# Nanobody variants against Pseudomonas MetR

Target, the HTH-type transcriptional regulator MetR (possibly a single domain): MLEIRHLKTLHALRETDSLVEAAERLHLTQSALSHQFKELEERLGLQLFVRKTRPVRFTSAGLRLLQLADAVLPQLRSAERDLARLAGGTAGRLHMAIECHSCFQC

Starting nanobody: QVQLVESGGGLVQAGGSLRLSCAASGSISSIYTIGWYRQAPGKERELVAAIFWRSGNTYYADSVKGRFTISRDNAKNTVYLQMNSLKPEDTAVYYCAADLWDDDYDYWGQGTQVTVSS

Here is the predicted structure of the unmutated complex.
């Protein structure tokens, strides 16, 4: 049903105010991004934003999903940073342990 | 490609009804949605109602829920907007527009004027 990629795409659309620019930011074609939104909207039975207007305007459903994106995406980013630190910290600890081991052997 | 032709606009007194028609031709099988949009002078264009071509599901703006009904006649490839209990605030040019599954182009009708007098 809802996936993290949907939250990311809708968040990018709000930040750029342009389907073309949102697609570029996400390294997708505009057609691919547009198709992802259409698939989600069909499953929900609701439009998330008003097409064919300038600028992009979000529906009540779109705004509700943006509220979820605002809650979820920071948590996802925080966890990813923590995991990157653990991976780098683990590698750093192994490097330090090897260095300390070499000193003892001196 | 899709072509769209609107009809049914006109002048009506408040509380009255109108039915707009949007006849679609061309690549009908490619249609994702057909929607009705409206634009009053000095205002932004807004989505009024839409119908999802494949599922038949409908969407309505809050301002028209309970008063407007979108429907479709598959045999005629025509989408209707039944507008009941019309208010002066409904006065606008009404446009039919299509969104296609695999095409990024905007397909618009020419528009039809709806004027609601008090």
């Amino acid at each position: 049903m809802l996936e993290i990629r949907h939250l990311k795409t809708l968040h990018a659309l709000r930040e750029t105010d342009s389907l073309v620019e949102a697609a570029e930011r996400l390294h997708l074609t505009q057609s691919a991004l547009s198709h992802q939104f259409k698939e989600l909207e069909e499953r929900l039975g609701l439009q998330l934003f008003v097409r064919k207007t300038r600028p992009v305007r979000f529906t009540s459903a779109g705004l509700r999903l943006l509220q979820l994106a605002d809650a979820v995406l920071p948590q996802l980013r925080s966890a990813e940073r923590d995991l990157a630190r653990l991976a780098g910290g683990t590698a750093g600890r192994l490097h330090m342990a090897i260095e300390c081991h070499s000193c003892f052997q001196c | 490609q899709v072509q769209l032709v609107e009809s049914g606009g006109g002048l009506v007194q408040a509380g009255g009804s109108l039915r707009l028609s949007c006849a679609a031709s061309g690549s009908i099988s490619s249609i994702y949605t057909i929607g009705w949009y409206r634009q009053a002078p000095g205002k932004e264009r807004e989505l009024v109602a839409a119908i999802f071509w494949r599922s038949g599901n409908t969407y309505y703006a809050d301002s028209v829920k309970g008063r407007f009904t979108i429907s479709r006649d598959n045999a005629k490839n025509t989408v209707y907007l039944q507008m009941n209990s019309l208010k002066p605030e409904d006065t606008a040019v009404y446009y039919c527009a299509a969104d296609l599954w695999d095409d990024d182009y905007d397909y618009w009708g020419q528009g039809t004027q709806v004027t609601v007098s008090s």

The site runs along a helical stretch of MetR, including His35, Lys38, Glu41 and Glu42, and into loop residues from Gly45 to Thr59. The starting nanobody meets the helix with its CDRs, while CDR2, CDR3 and framework residues cover the loop region.

All structures here are computational predictions, and every outcome is calculated from the modelled interface rather than measured. Below, target residues are labelled MetR and all others belong to the nanobody. Numbering is sequential along each chain, not by an antibody scheme. Each variant is compared with the parent sequence, the best design up to that point.

## 1. F52S

F52S, in CDR2, is predicted to improve binding. Phe52 lies across MetR Glu41, Glu42, Gly45, Leu46 and Gln47, whereas serine makes a hydrogen bond to MetR Glu42. Tyr32, Tyr37 and Asn57 gain packing contacts, although Asp99 loses its salt bridges to MetR Lys38 and Arg51. Removing the rigid ring may let neighbouring residues settle closer. Ser52 is carried forward.

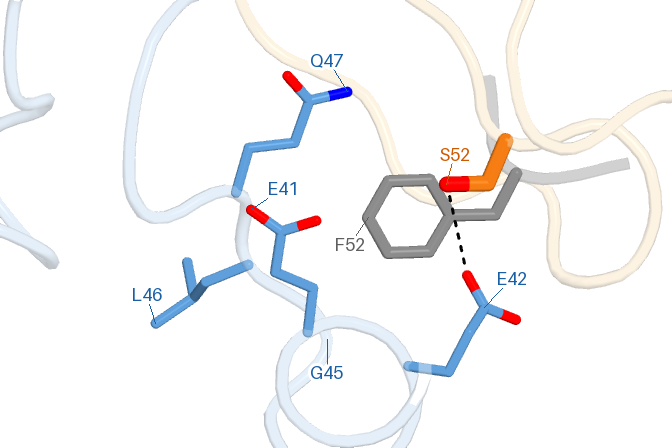
F52S beside MetR Glu41, Glu42 and Gln47, with the old side chain gray, the new one orange and target residues blue. The close-ups each come from a single predicted structure, whose polar contacts are dashed; the text goes by what most predictions agree on, which may be fewer bonds.

## 2. A50V

Predicted binding improves with A50V, also in CDR2. Alanine and valine both only graze MetR Gln47, so the contacts do not explain the gain. Val50 joins the parent sequence.

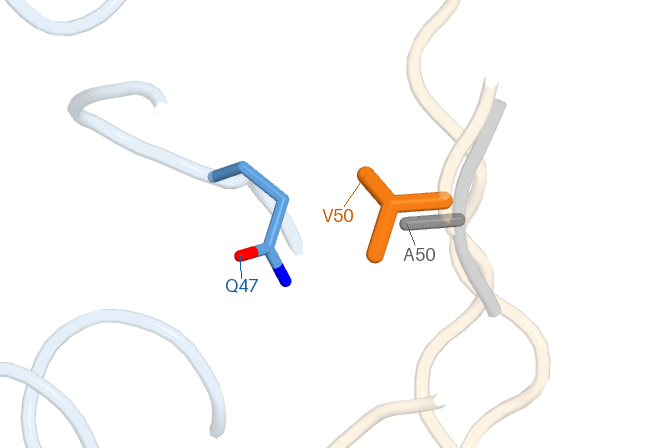
A50V near MetR Gln47.

## 3. W101Q

The CDR3 change W101Q is predicted to impair binding severely. Trp101 rests against MetR His35, Lys38, Glu39 and Glu42, with a backbone hydrogen bond to that histidine. Glutamine offers only a hydrogen bond to MetR Glu42, probably a poor substitute for a broad ring covering the helix. Trp101 stays.

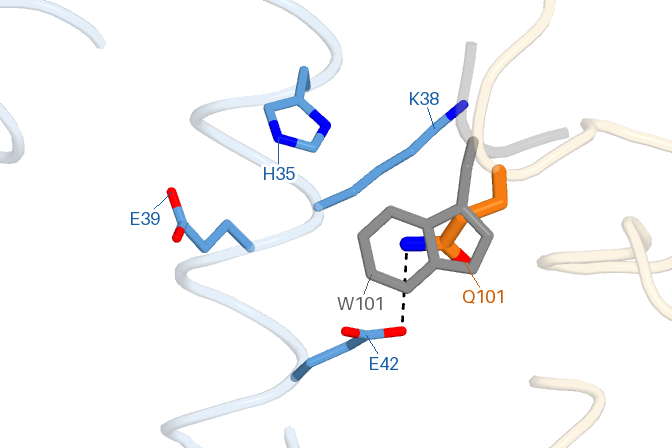
W101Q with MetR His35, Lys38, Glu39 and Glu42.

## 4. S55K

S55K, in CDR2, leaves predicted binding about the same. Ser55 hydrogen-bonds to MetR Glu42; lysine lies against that residue and bonds to its backbone. Despite the opposite charges, no salt bridge appears, and the exchange looks even. The parent sequence is unchanged.

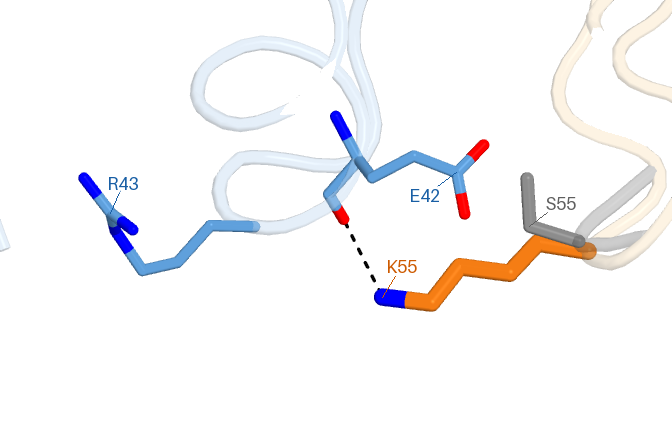
S55K beside MetR Glu42 and Arg43.

## 5. S52M and D104N

Pairing S52M in CDR2 with D104N in CDR3 makes little difference to predicted binding. Methionine trades serine's hydrogen bonds to MetR Glu42 and Gln47 for packing against both and against MetR Glu41. Ser55 also loses its bond to MetR Glu42, so gains and losses may cancel. Asn104 preserves aspartate's contacts with MetR Gln30 and Ser31. The pair is not adopted.

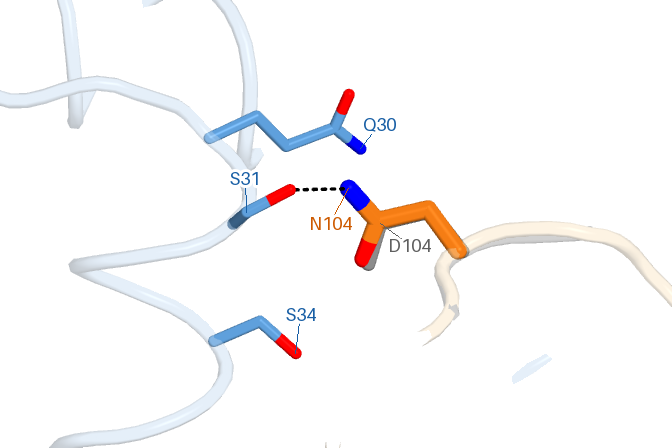
D104N near MetR Gln30, Ser31 and Ser34.

## 6. S52M and S55K

Together, the CDR2 changes S52M and S55K are predicted to improve binding. Met52 gives up serine's hydrogen bonds and stretches over MetR Glu41, Gly45, Leu46 and Gln47. Lys55 replaces its serine's bond to MetR Glu42 with packing and a bond to that residue's backbone. Val50 now rests against MetR Gln47.

Neither change helps in its earlier setting, which suggests that the benefit depends on the combination. Lysine may keep hold of MetR Glu42 where Ser55, alongside methionine, cannot. Both changes enter the parent sequence.

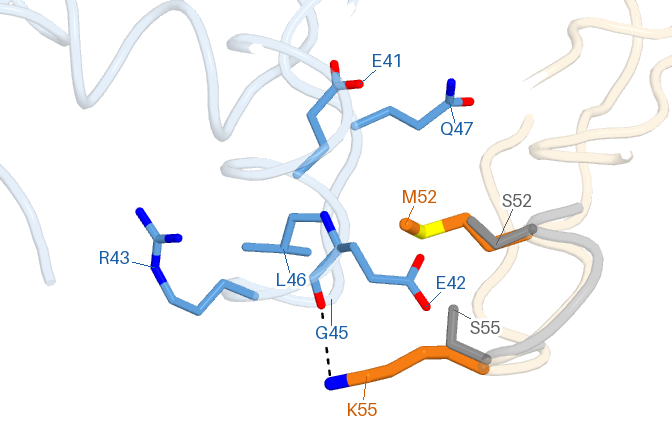
S52M and S55K with MetR Glu41, Glu42, Gly45, Leu46 and Gln47.

## 7. T33E and D102S

T33E in CDR1 with D102S in CDR3 sharply impairs predicted binding. Asp102 hydrogen-bonds to MetR His35, while serine finds no lasting partner. Position 33 stays at the fringe, near MetR Gln47, with either side chain. Met52 loses some packing and Lys55 its hydrogen bond, although Asp99 regains salt bridges. The missing histidine contact may matter, but either change could be responsible. Both are discarded.

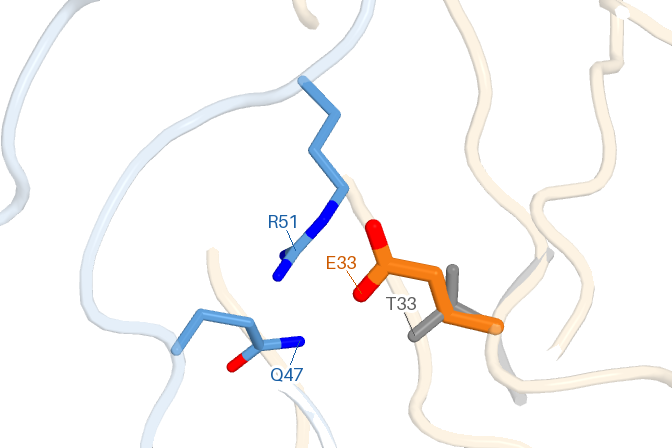
T33E near MetR Gln47 and Arg51.

## 8. Y32D

With Y32D in CDR1, predicted binding is roughly unchanged. Tyr32 leans on MetR Lys38 and hydrogen-bonds to MetR Glu41. The variant adopts a different pose, in which Asp32 bonds to MetR His11 and sits near the like-charged MetR Glu15. The result therefore does not show that aspartate can do tyrosine's job at the original site. Tyr32 is retained.

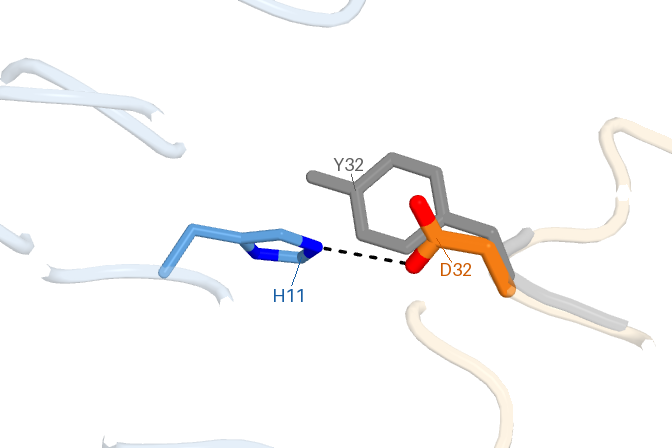
Y32D near MetR His11, with the old binder superimposed on the new pose.

## 9. Y32S

Y32S, at the same CDR1 position, is predicted to impair binding. Serine scarcely reaches MetR Lys38 and loses the bond to MetR Glu41. It still has a hydroxyl, but apparently lacks the length and packing surface that tyrosine's ring supplies in this pose. The change is dropped.

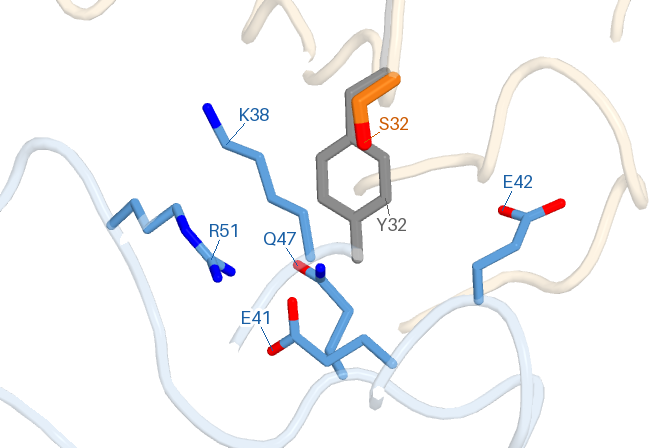
Y32S with MetR Lys38, Glu41 and neighbouring residues.

## 10. K55F

The model predicts that K55F, in CDR2, greatly impairs binding. Phenylalanine still touches MetR Glu42, but its side chain cannot hydrogen-bond to the backbone there. Farther away, Arg45 loses its bond to the MetR Lys52 backbone, and Tyr37 leaves MetR Thr53. Since serine and lysine both make a hydrogen bond from position 55, a polar group seems useful here. Lys55 remains.

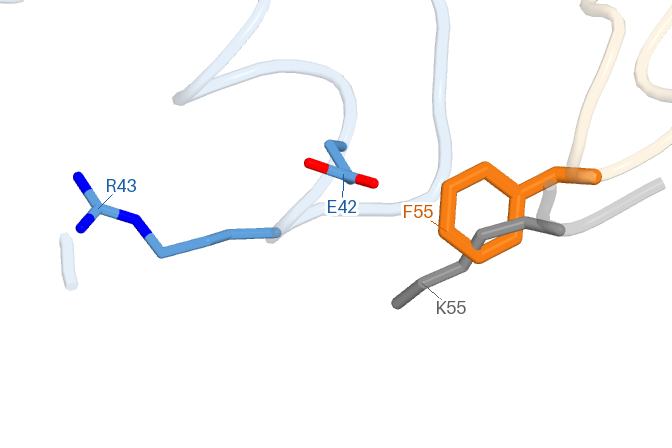
K55F beside MetR Glu42 and Arg43.

## 11. Y59L and L100I

Y59L in CDR2 plus L100I in CDR3 has no clear effect on predicted binding. Leucine rests on MetR Thr59 as tyrosine does, and Ile100 keeps the backbone hydrogen bond to MetR Lys38. Some CDR2 contacts disappear while Asp104 picks up MetR Gln30. Both replacements seem able to fill the old roles, but neither is carried forward.

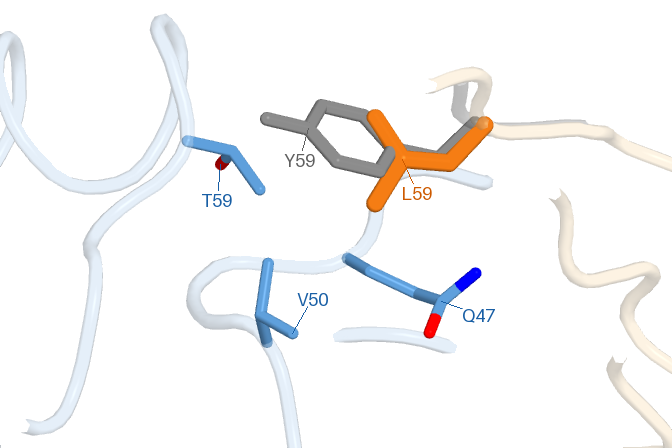
Y59L with MetR Gln47, Val50 and Thr59.

## 12. Y32L and N57S

Predicted binding is badly impaired by Y32L in CDR1 combined with N57S in CDR2. Leucine contacts MetR Lys38 and Glu42 but cannot reproduce tyrosine's hydrogen bond to MetR Glu41. Asn57 sits against MetR Gly45 and bonds to its backbone, whereas the shorter serine hardly reaches it. Trp101 also loses part of its hold on the helix. Either change may contribute, and both are set aside.

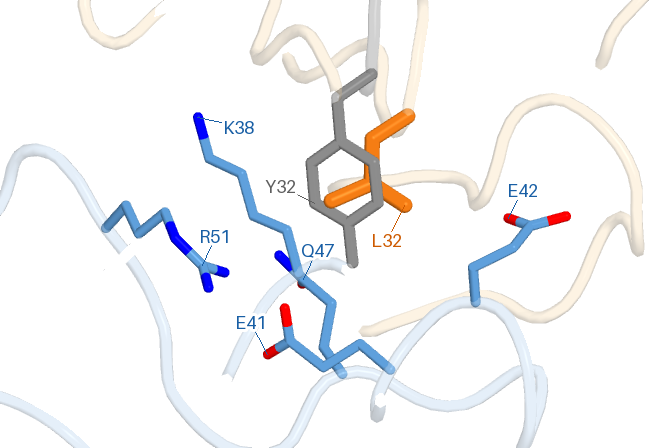
Y32L near MetR Lys38, Glu41 and Glu42.

## 13. R54F and Y59R

R54F and Y59R, both in CDR2, are together predicted to impair binding heavily. Arg54 lies against MetR Glu42, but phenylalanine makes no stable target contact. Arg59 keeps tyrosine's contact with MetR Thr59. In the framework, Tyr37 and Arg45 lose contacts around MetR Lys52. Removing a positive charge beside the acidic helix surface may be costly, though this variant cannot separate the two changes. Neither is kept.

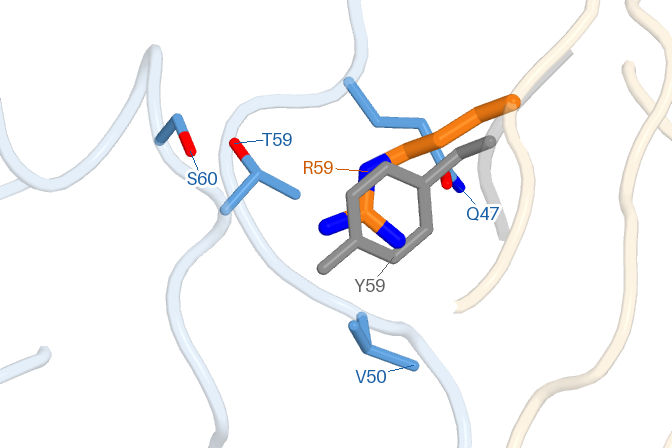
Y59R with MetR Gln47, Val50, Thr59 and Ser60.

## 14. Y32I

In CDR1, Y32I strongly impairs predicted binding. The model cannot place this variant reliably, so there are no new contacts to interpret. Isoleucine lacks the ring and hydroxyl with which tyrosine can engage MetR Lys38 and Glu41, a plausible but unconfirmed cause. The parent sequence keeps Tyr32.

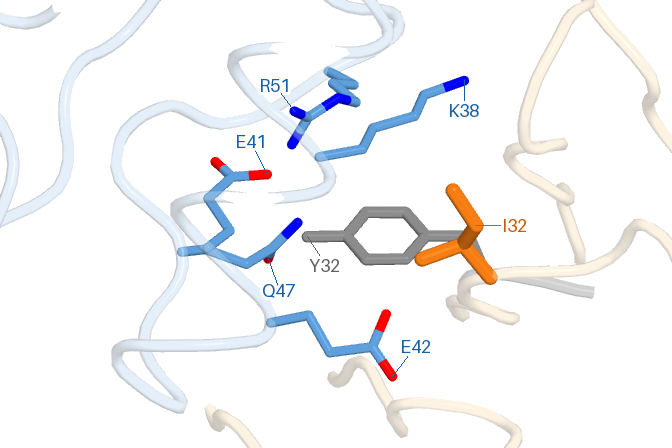
Y32I shown with MetR Lys38, Glu41 and surrounding residues.

## 15. W101F

W101F, in CDR3, is expected to impair binding. Phenylalanine preserves the backbone bond to MetR His35 and packing against MetR Lys38 and Glu42, but misses MetR Glu39. Lys55 also loses its hydrogen bond. The penalty is smaller than with glutamine, suggesting that both aromatic character and ring size count. Trp101 is retained.

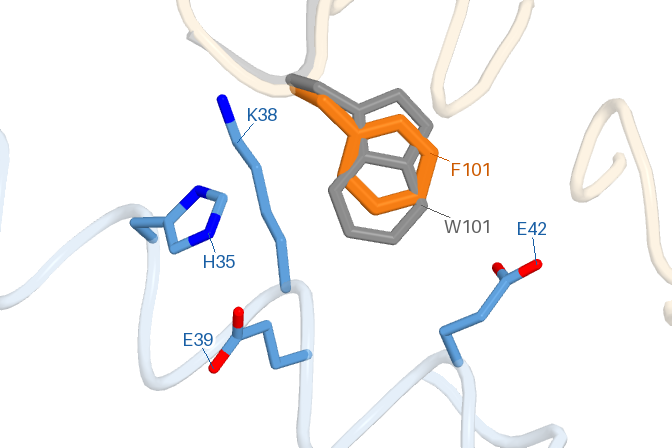
W101F with MetR His35, Lys38, Glu39 and Glu42.

## 16. L100W

The CDR3 change L100W is predicted to impair binding by a wide margin. Leu100 makes a backbone hydrogen bond to MetR Lys38, while the tryptophan variant yields no trustworthy pose. Isoleucine preserves that bond in variant 11, so excess bulk may disturb the loop, although no contacts confirm this. Leu100 stays.

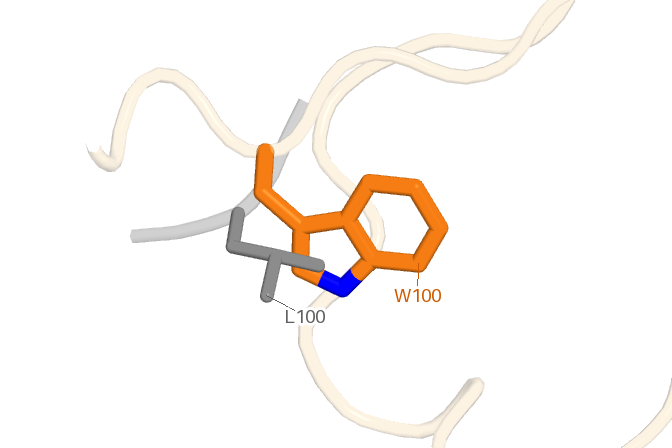
L100W, with no MetR residue close enough to be drawn.

## The resulting design

The best design overall is variant 6: QVQLVESGGGLVQAGGSLRLSCAASGSISSIYTIGWYRQAPGKERELVAVIMWRKGNTYYADSVKGRFTISRDNAKNTVYLQMNSLKPEDTAVYYCAADLWDDDYDYWGQGTQVTVSS

It differs from the start by A50V, F52M and S55K, all in CDR2. Its predicted binding is much better than the starting nanobody's, and the interface is modelled with moderate confidence.

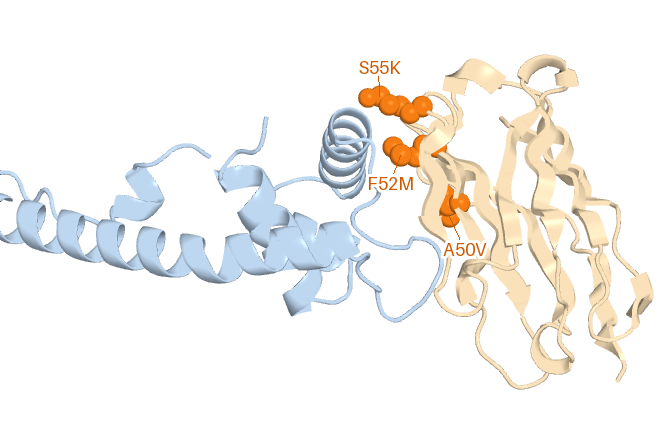
The final complex, with MetR pale blue, the nanobody pale orange and the side chains changed by A50V, F52M and S55K as orange spheres.

## What the predictions favor against MetR

Along the target helix, the predictions favor large aromatic side chains: Tyr32 to cover MetR Lys38 and hydrogen-bond to MetR Glu41, and Trp101 to span MetR Lys38, Glu39 and Glu42. Position 100 bonds through its backbone and suits a medium aliphatic residue.

Where the helix meets the loop, they favor flexible Met52 paired with hydrogen-bonding Lys55, beside a small, branched Val50. Arg54, Asn57 and Asp102 appear worth keeping, although each is replaced only alongside another change. Leu59 and Asn104 seem tolerated, with the same caveat. MetR Lys52 is surrounded by Tyr37, Arg45, Trp108 and the acidic Asp99 and Asp106, an arrangement no variant tests directly.

The predictions argue against shrinking Trp101, putting serine or isoleucine at position 32, and placing phenylalanine at 55 or tryptophan at 100. Extra salt bridges alone are a poor guide, since the one between Asp99 and MetR Lys38 returns in several of the least favorable variants. The favored design combines broad packing over the helix with hydrogen bonds to the target's backbone.